Side-chain swaps in a minibinder against Reactive Intermediate Deaminase A

The target was Reactive Intermediate Deaminase A from Forsythia ovata.

Target sequence: MLFVYGVLGLIPETRKFVLDSVEDQTKQVLNNMGEILKACGASYSSMVKTTIMLADLKYFKKVIEIYAKYFPLPTQARSTYQVAALPMDARIEIECIAVLQ

Starting sequence of the 94-residue minibinder: GRPRIRILLFANPGVAGLFFAAEVDDPRVSPRTLRALERFNREYRRARASADDAEDVRRLVRRSARLAARLFPDSRVTLEAGDLRFDLSDLAPQ

The predicted pose of the binder on its target:
């Protein structure tokens, strides 16, 4: 079983956000998640639970629209909630649980 | 045998990361292991918030290795961060 924590929308090489928008951070978070899963012998299809933390719930609809493009149906269980603060003033952070074959 | 736990701290090249993955070599994860992972996550999230330079990140990695050794006594644990690797099963519980 694989547990992935604390994924932010940072460019791995620079430790900077690509752009400041929640849309761009969401795409980068999901791409980073994909690379982490691949490094561990997994893929998006291995994910069974996703937890999404938002700096502000006003981002919810935009985030879910982007998320749906990355995951075919049926998808893993998902929980989304607002937090008081995220590291480095991030707008979104994602955690997941994946099952390895 | 003892479950293996592989902790990977994903980072920018040459710097330990702001996120981590834990691979538990067991298709069923015990409630004790789940609680230890959640505690490791909380402590790691707190500690990474103050890691500003490469030296801070090295301290974060060493702190995280010591924490993992305490939290997973019944498991064979390795922790990796960039070029750094710790085999924590060789450390005596202290």

All structures and outcomes described here were computational predictions, and none was confirmed by experiment.

In terms of predicted binding, swapping binder Ala16 to Gly was an improvement over the starting design. Neither residue made a steady contact with the target from this loop position, so the contacts did not explain the gain, although glycine may have let the loop adopt a more favorable conformation. This mutant became the working design.

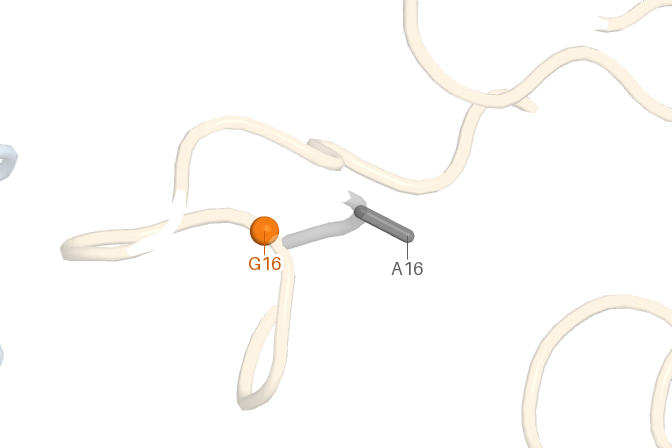
Ala16 to Gly, with the old binder laid onto the new pose, the old side chain gray and the new residue orange; target residues, otherwise blue, are too distant to be drawn. Each close-up shows one of several predicted models, with close polar atoms joined by dashes; a bond that most other predictions lack is treated as absent in the text.

For the Leu34 to Asp mutant, predicted binding deteriorated sharply. Leu34, in the binder's first helix, had rested against Phe3 on a target strand, whereas the mutant could not be placed reliably on the target. A short, charged side chain was probably a poor partner for the aromatic ring, and leucine was retained.

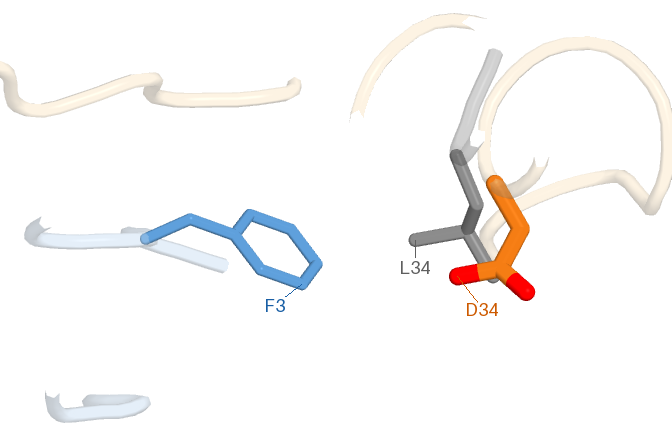
Binder Leu34 to Asp, shown with target Phe3.

The computed call on Phe20 to Leu, Ala21 to Leu and Ala51 to Gln together was worse binding. In the binder's second strand, Leu20 preserved the backbone hydrogen bond and packing with target Tyr5, and Leu21 pressed against target Leu2 and Cys40, which alanine had only grazed. Loop residue 51 lost its faint contact with target Arg15. The pose also shifted, separating binder Phe10, Phe19 and Glu23 from target Ala39, Gly6 and Leu100, respectively. Added bulk at position 21 may have displaced the binder, but no swap was tested alone, and none was kept.

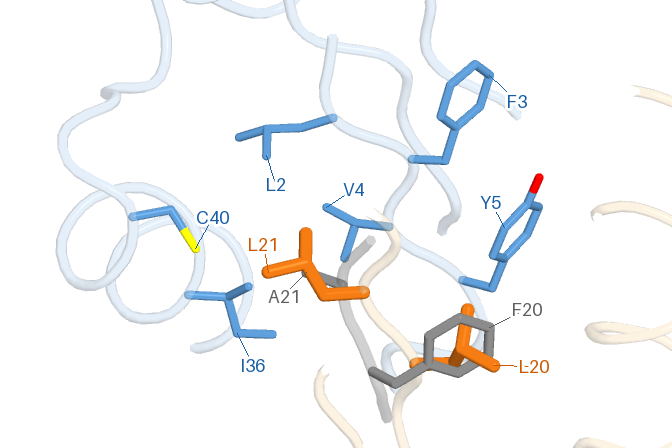
Binder Ala21 to Leu and Phe20 to Leu, shown with target Leu2, Phe3, Val4, Tyr5, Ile36 and Cys40.

In terms of modelled binding, Asn41 to Ile was a large step backward from the working design. Asn41, in the binder's first helix, had lain against target Tyr5, and with isoleucine no dependable pose emerged. A branched, nonpolar side chain may have been ill suited to a site near both the tyrosine and target Glu95. The swap was dropped.

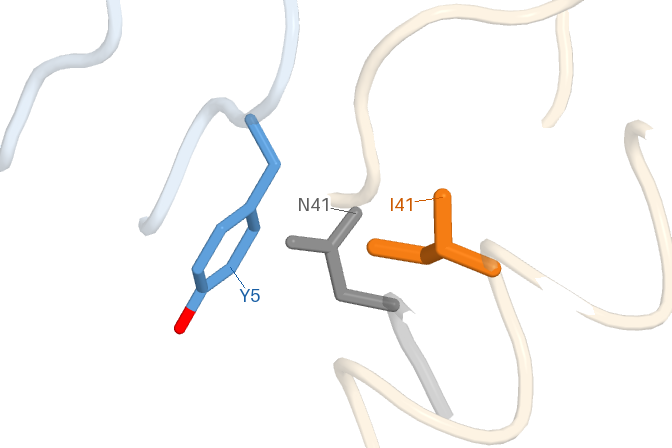
Binder Asn41 to Ile, shown with target Tyr5.

For the Asn41 to Leu mutant, binding was predicted to deteriorate. Leucine still met target Tyr5, and binder Val15 gained packing against target Ile36, but binder Phe10 lost its hold on target Ile36 and Ala39. Contact with the tyrosine therefore seemed insufficient in itself, suggesting that the polarity or shape of asparagine mattered. Asn41 stayed.

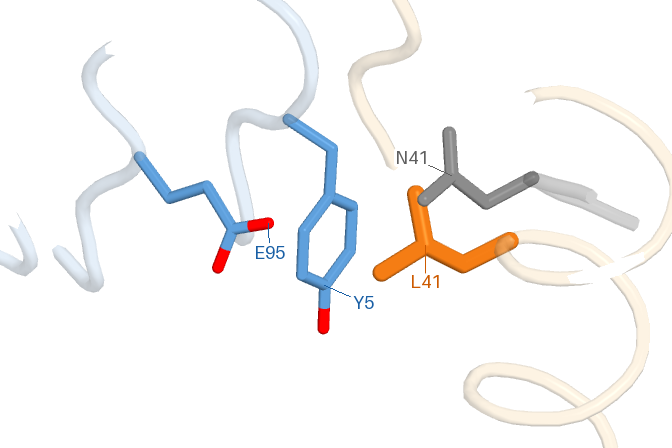
Binder Asn41 to Leu, shown with target Tyr5 and Glu95.

For Leu34 to Ile combined with Asn41 to Val, the prediction was weaker binding. Binder Ile34 only skimmed target Phe3 and Tyr5, where leucine had packed against Phe3. Val41 maintained contact with target Tyr5, and binder Glu38 joined it there. Both new residues branch close to the backbone and favor helices less than leucine does, and either looser packing or the loss of asparagine could have been responsible. Neither swap was carried forward.

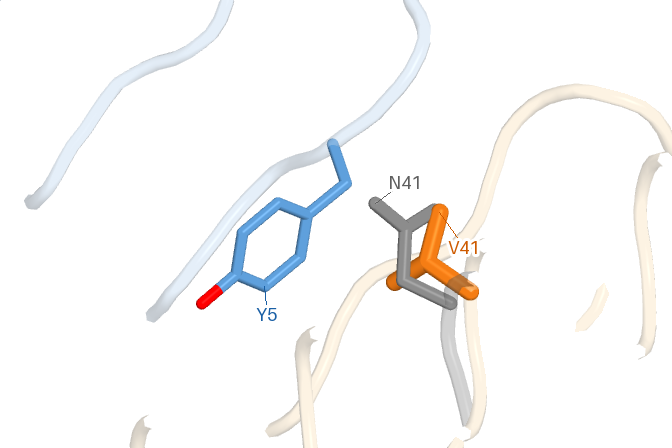
Binder Asn41 to Val, shown with target Tyr5.

In terms of expected binding, the combination of Asn12 to Ala, Val15 to Gly and Phe19 to Ala improved on the working design. All three lay in binder loops. Position 12 had no stable contact before or after, and Gly15 brushed only target Pro12, where valine had also brushed Leu10 and Asn32. Phe19 had spread across target Gly6, Val7, Leu8 and Ile36, while Ala19 packed against Val7 alone. Smaller residues may have let the binder backbone settle against the target loop, although the gain could not be assigned to any one swap. All three entered the working design.

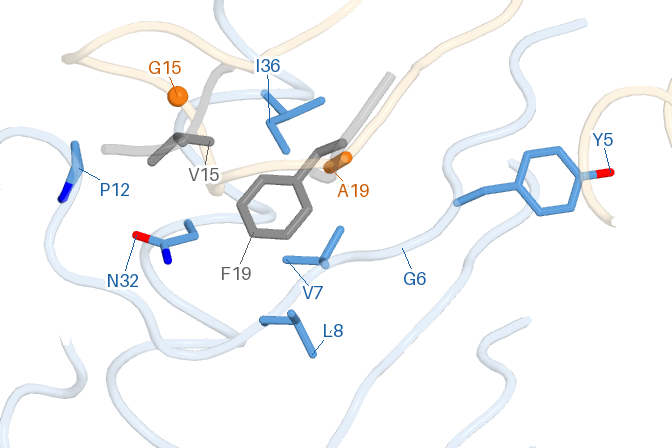
Binder Phe19 to Ala and Val15 to Gly, shown with target Tyr5, Gly6, Val7, Leu8, Pro12, Asn32 and Ile36.

For the mutant carrying Pro13 to Tyr and Leu88 to Ala, modelled binding improved. Tyr13, like the proline before it, made only glancing contact with target Pro12, and position 88, also in a binder loop, had no steady partner in either form. Elsewhere, binder Arg48 gave up a hydrogen bond to the backbone of target Gly6 and a salt bridge with target Glu93, and came near the similarly charged target Arg15. These changes did not account for the gain. Both swaps were carried forward.

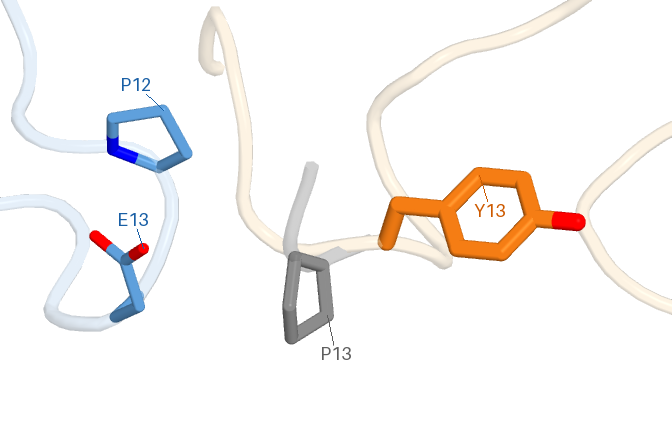
Binder Pro13 to Tyr, shown with target Pro12 and Glu13.

The computed call on Glu23 to Leu was no appreciable difference in binding. From the binder's second strand, glutamate had leaned on target Leu100, and leucine reached both Leu100 and target Leu2. Binder Arg48 also ceased to lie close to target Arg15. The extra nonpolar contact apparently offered little net benefit, and the working design kept Glu23.

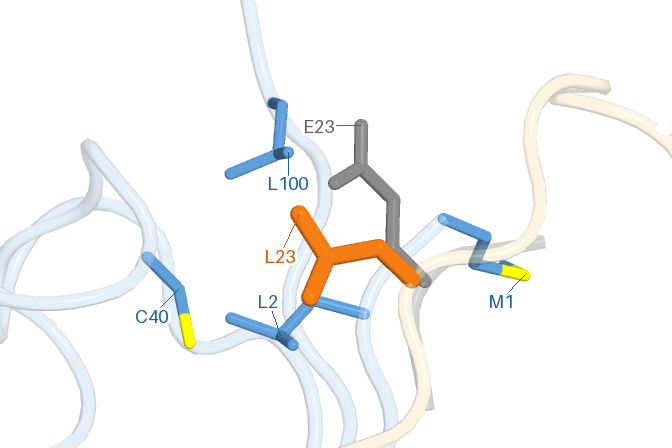
Binder Glu23 to Leu, shown with target Met1, Leu2, Cys40 and Leu100.

In terms of predicted binding, Leu18 to Ser with Phe20 to Tyr was a major setback. Binder loop residue Leu18 had nestled against target Leu8 and Pro87, whereas serine scarcely reached target Tyr5 and Gly6. Tyr20 retained the backbone hydrogen bond and packing with target Tyr5. Binder Ala12 and Tyr13 gained packing against target Pro12, and Tyr13 formed a backbone hydrogen bond with target Leu8, but these did not compensate. Loss of the leucine's hydrophobic contacts was the likelier cause, though a cost from the new hydroxyl at position 20 could not be excluded. Both swaps were discarded.

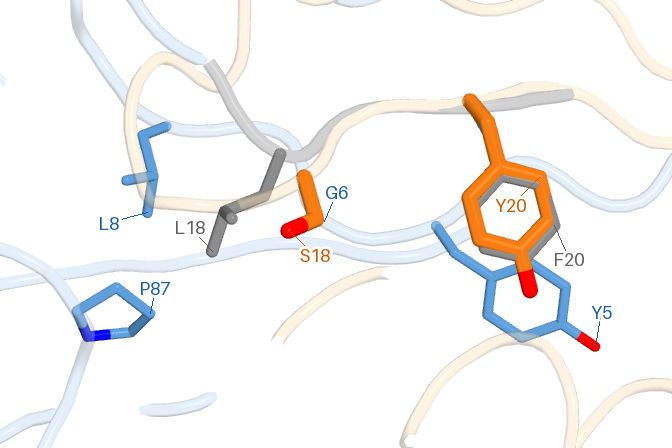
Binder Phe20 to Tyr and Leu18 to Ser, shown with target Tyr5, Gly6, Leu8 and Pro87.

For the mutant with Gly16 to Arg and Leu37 to Phe, binding was expected to weaken. Binder Gly16 had lightly touched target Gly6, Leu8 and Leu10, and arginine grazed only Leu10. In the binder helix, Phe37 lay against target Phe3 and Tyr5 just as leucine had. The contacts gave no clear explanation, though either larger side chain might have been harder to accommodate. The working design was unchanged.

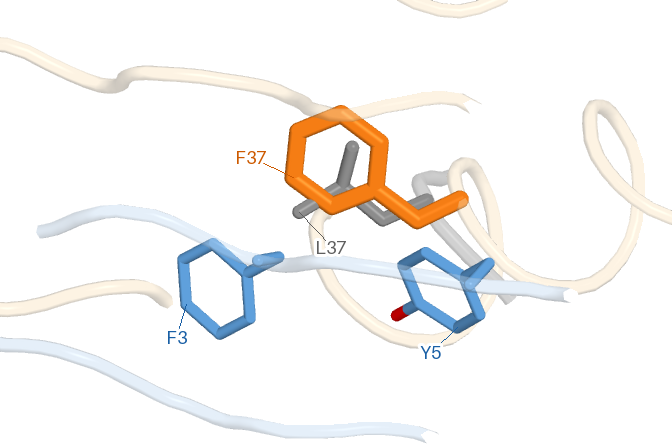
Binder Leu37 to Phe, shown with target Phe3 and Tyr5.

For Ala19 to Pro, the prediction was far worse binding. Binder Ala19 had formed a backbone hydrogen bond with target Gly6 and rested on target Val7, while the mutant yielded no trustworthy arrangement of the complex. Proline lacks an amide hydrogen and restricts the backbone, either of which could have disrupted this close pairing. Alanine was retained.

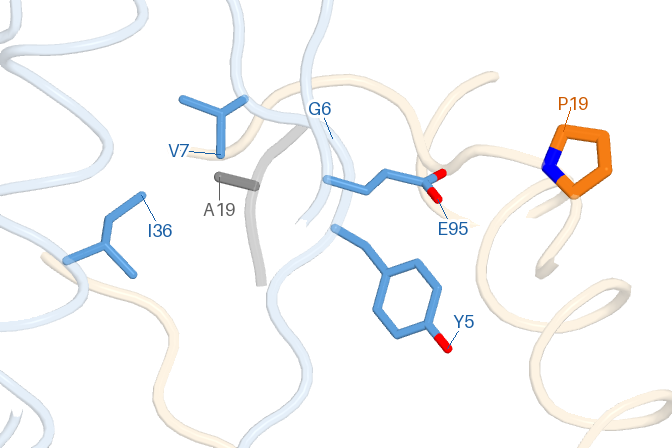
Binder Ala19 to Pro, with the mutant laid onto the earlier design's pose beside target Tyr5, Gly6, Val7, Ile36 and Glu95.

In terms of computed binding, Ala19 to Val fell far behind the working design. Valine packed more widely, against target Tyr5, Gly6, Val7 and Ile36, but the backbone hydrogen bond with Gly6 disappeared, as did the packing of binder Leu18 against target Leu8. A close backbone approach seemed more valuable here than added side-chain surface, consistent with the earlier gain in the mutant that removed Phe19. Valine was not adopted.

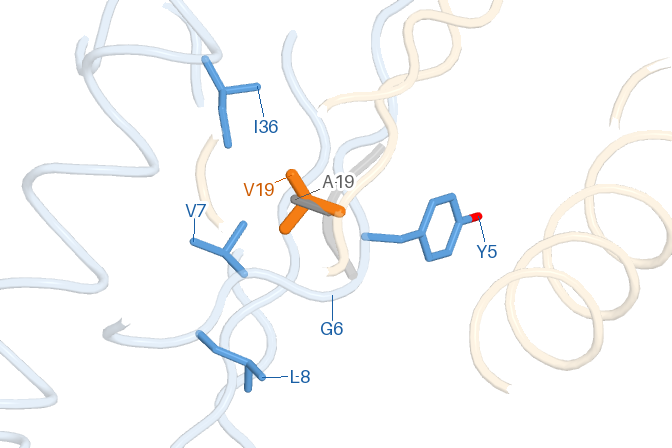
Binder Ala19 to Val, shown with target Tyr5, Gly6, Val7, Leu8 and Ile36.

For the mutant combining Asn41 to Asp, Arg48 to Pro and Ala51 to Ser, predicted binding persisted essentially unchanged. Binder Asp41 stayed against target Tyr5 but brought its negative charge near target Glu95. Pro48, in the same helix, made no lasting contact and removed the positive charge beside target Arg15, which Ser51 grazed as alanine had. Opposing effects may have cancelled, and aspartate's resemblance to asparagine may explain why it appeared better tolerated than the nonpolar replacements. None of the swaps was kept.

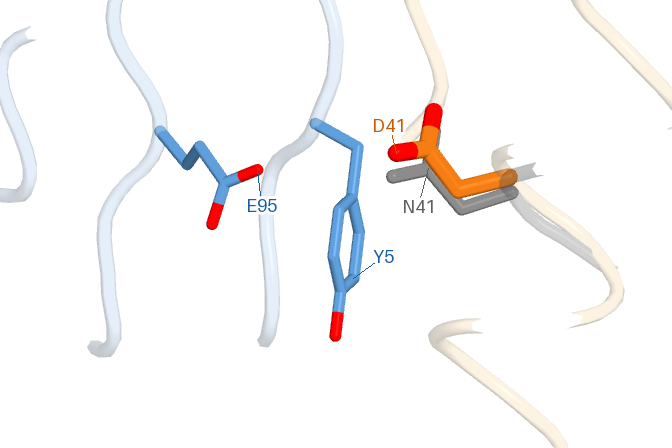
Binder Asn41 to Asp, shown with target Tyr5 and Glu95.

The modelled call on Gly14 to Met with Ala19 to Ser was about equal binding. Binder loop residue Gly14 had made marginal contact with target Ile11, Pro12 and Arg15, whereas methionine lay against target Glu35 and Ile36. Ser19 hydrogen bonded to the backbone of target Gly6, in place of alanine's backbone pairing and its packing against target Val7. Serine may have been small enough to fit, or methionine may have offset a loss. The working design remained as it was.

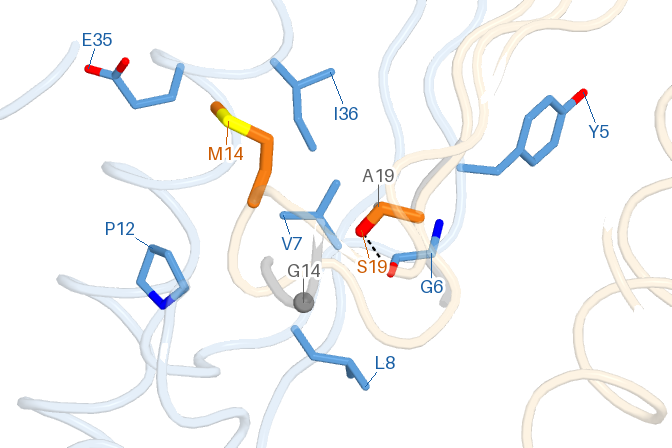
Binder Ala19 to Ser and Gly14 to Met, shown with target Tyr5, Gly6, Val7, Leu8, Pro12, Glu35 and Ile36.

In terms of predicted binding, Glu38 to Asp was a large step backward. Both residues made only slight contact with target Tyr5 from the binder's first helix, yet the pose shifted. The direct contacts did not explain so large an effect, although aspartate is shorter and less favorable in helices and might have disturbed this one. Glu38 was retained.

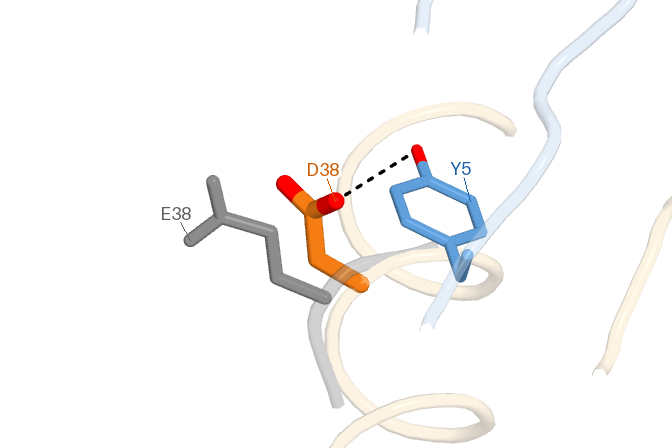
Binder Glu38 to Asp, shown with target Tyr5.

The best design overall thus carried Asn12 to Ala, Pro13 to Tyr, Val15 to Gly, Ala16 to Gly, Phe19 to Ala and Leu88 to Ala. It was predicted to bind far better than the starting design, and its interface was modelled with confidence.

Final sequence: GRPRIRILLFAAYGGGGLAFAAEVDDPRVSPRTLRALERFNREYRRARASADDAEDVRRLVRRSARLAARLFPDSRVTLEAGDLRFDASDLAPQ

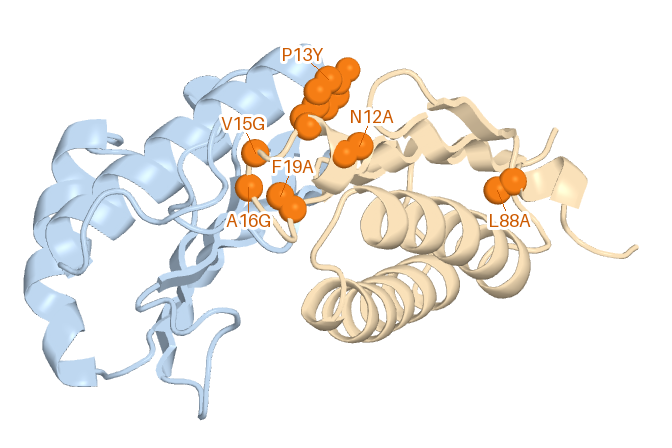
The whole final complex, with the target pale blue, the binder pale orange and the side chains that differ from the start as orange spheres.

Taken together, the predictions favored a binder that paired its backbone with the target's N-terminal strand and the following loop. Binder Val24, Ala22, Phe20, Ala19 and Gly15 formed backbone hydrogen bonds with target Met1, Phe3, Tyr5, Gly6 and Pro12, respectively. Hydrophobic side chains surrounded this pairing: binder Val24, Val29, Leu34 and Leu37 covered target Phe3, binder Phe20 and Leu37 met target Tyr5, binder Leu18 reached target Leu8 and Pro87, and binder Phe10 lay on target Ile36 and Ala39. Binder Arg45 added a salt bridge with target Glu93.

Within the binder, the predictions favored glycine at position 16, a small residue such as alanine at 19, leucine at 34 and probably at 18, glutamate at 38 and a compact polar residue at 41, while position 23 accepted glutamate or leucine. They disfavored proline or valine at 19, aspartate at 34 or 38 and aliphatic side chains at 41. Added bulk at 21 or 37 was also suspect, though it appeared only alongside other swaps. More side-chain contact did not by itself improve predicted binding, particularly when it came at the expense of backbone pairing.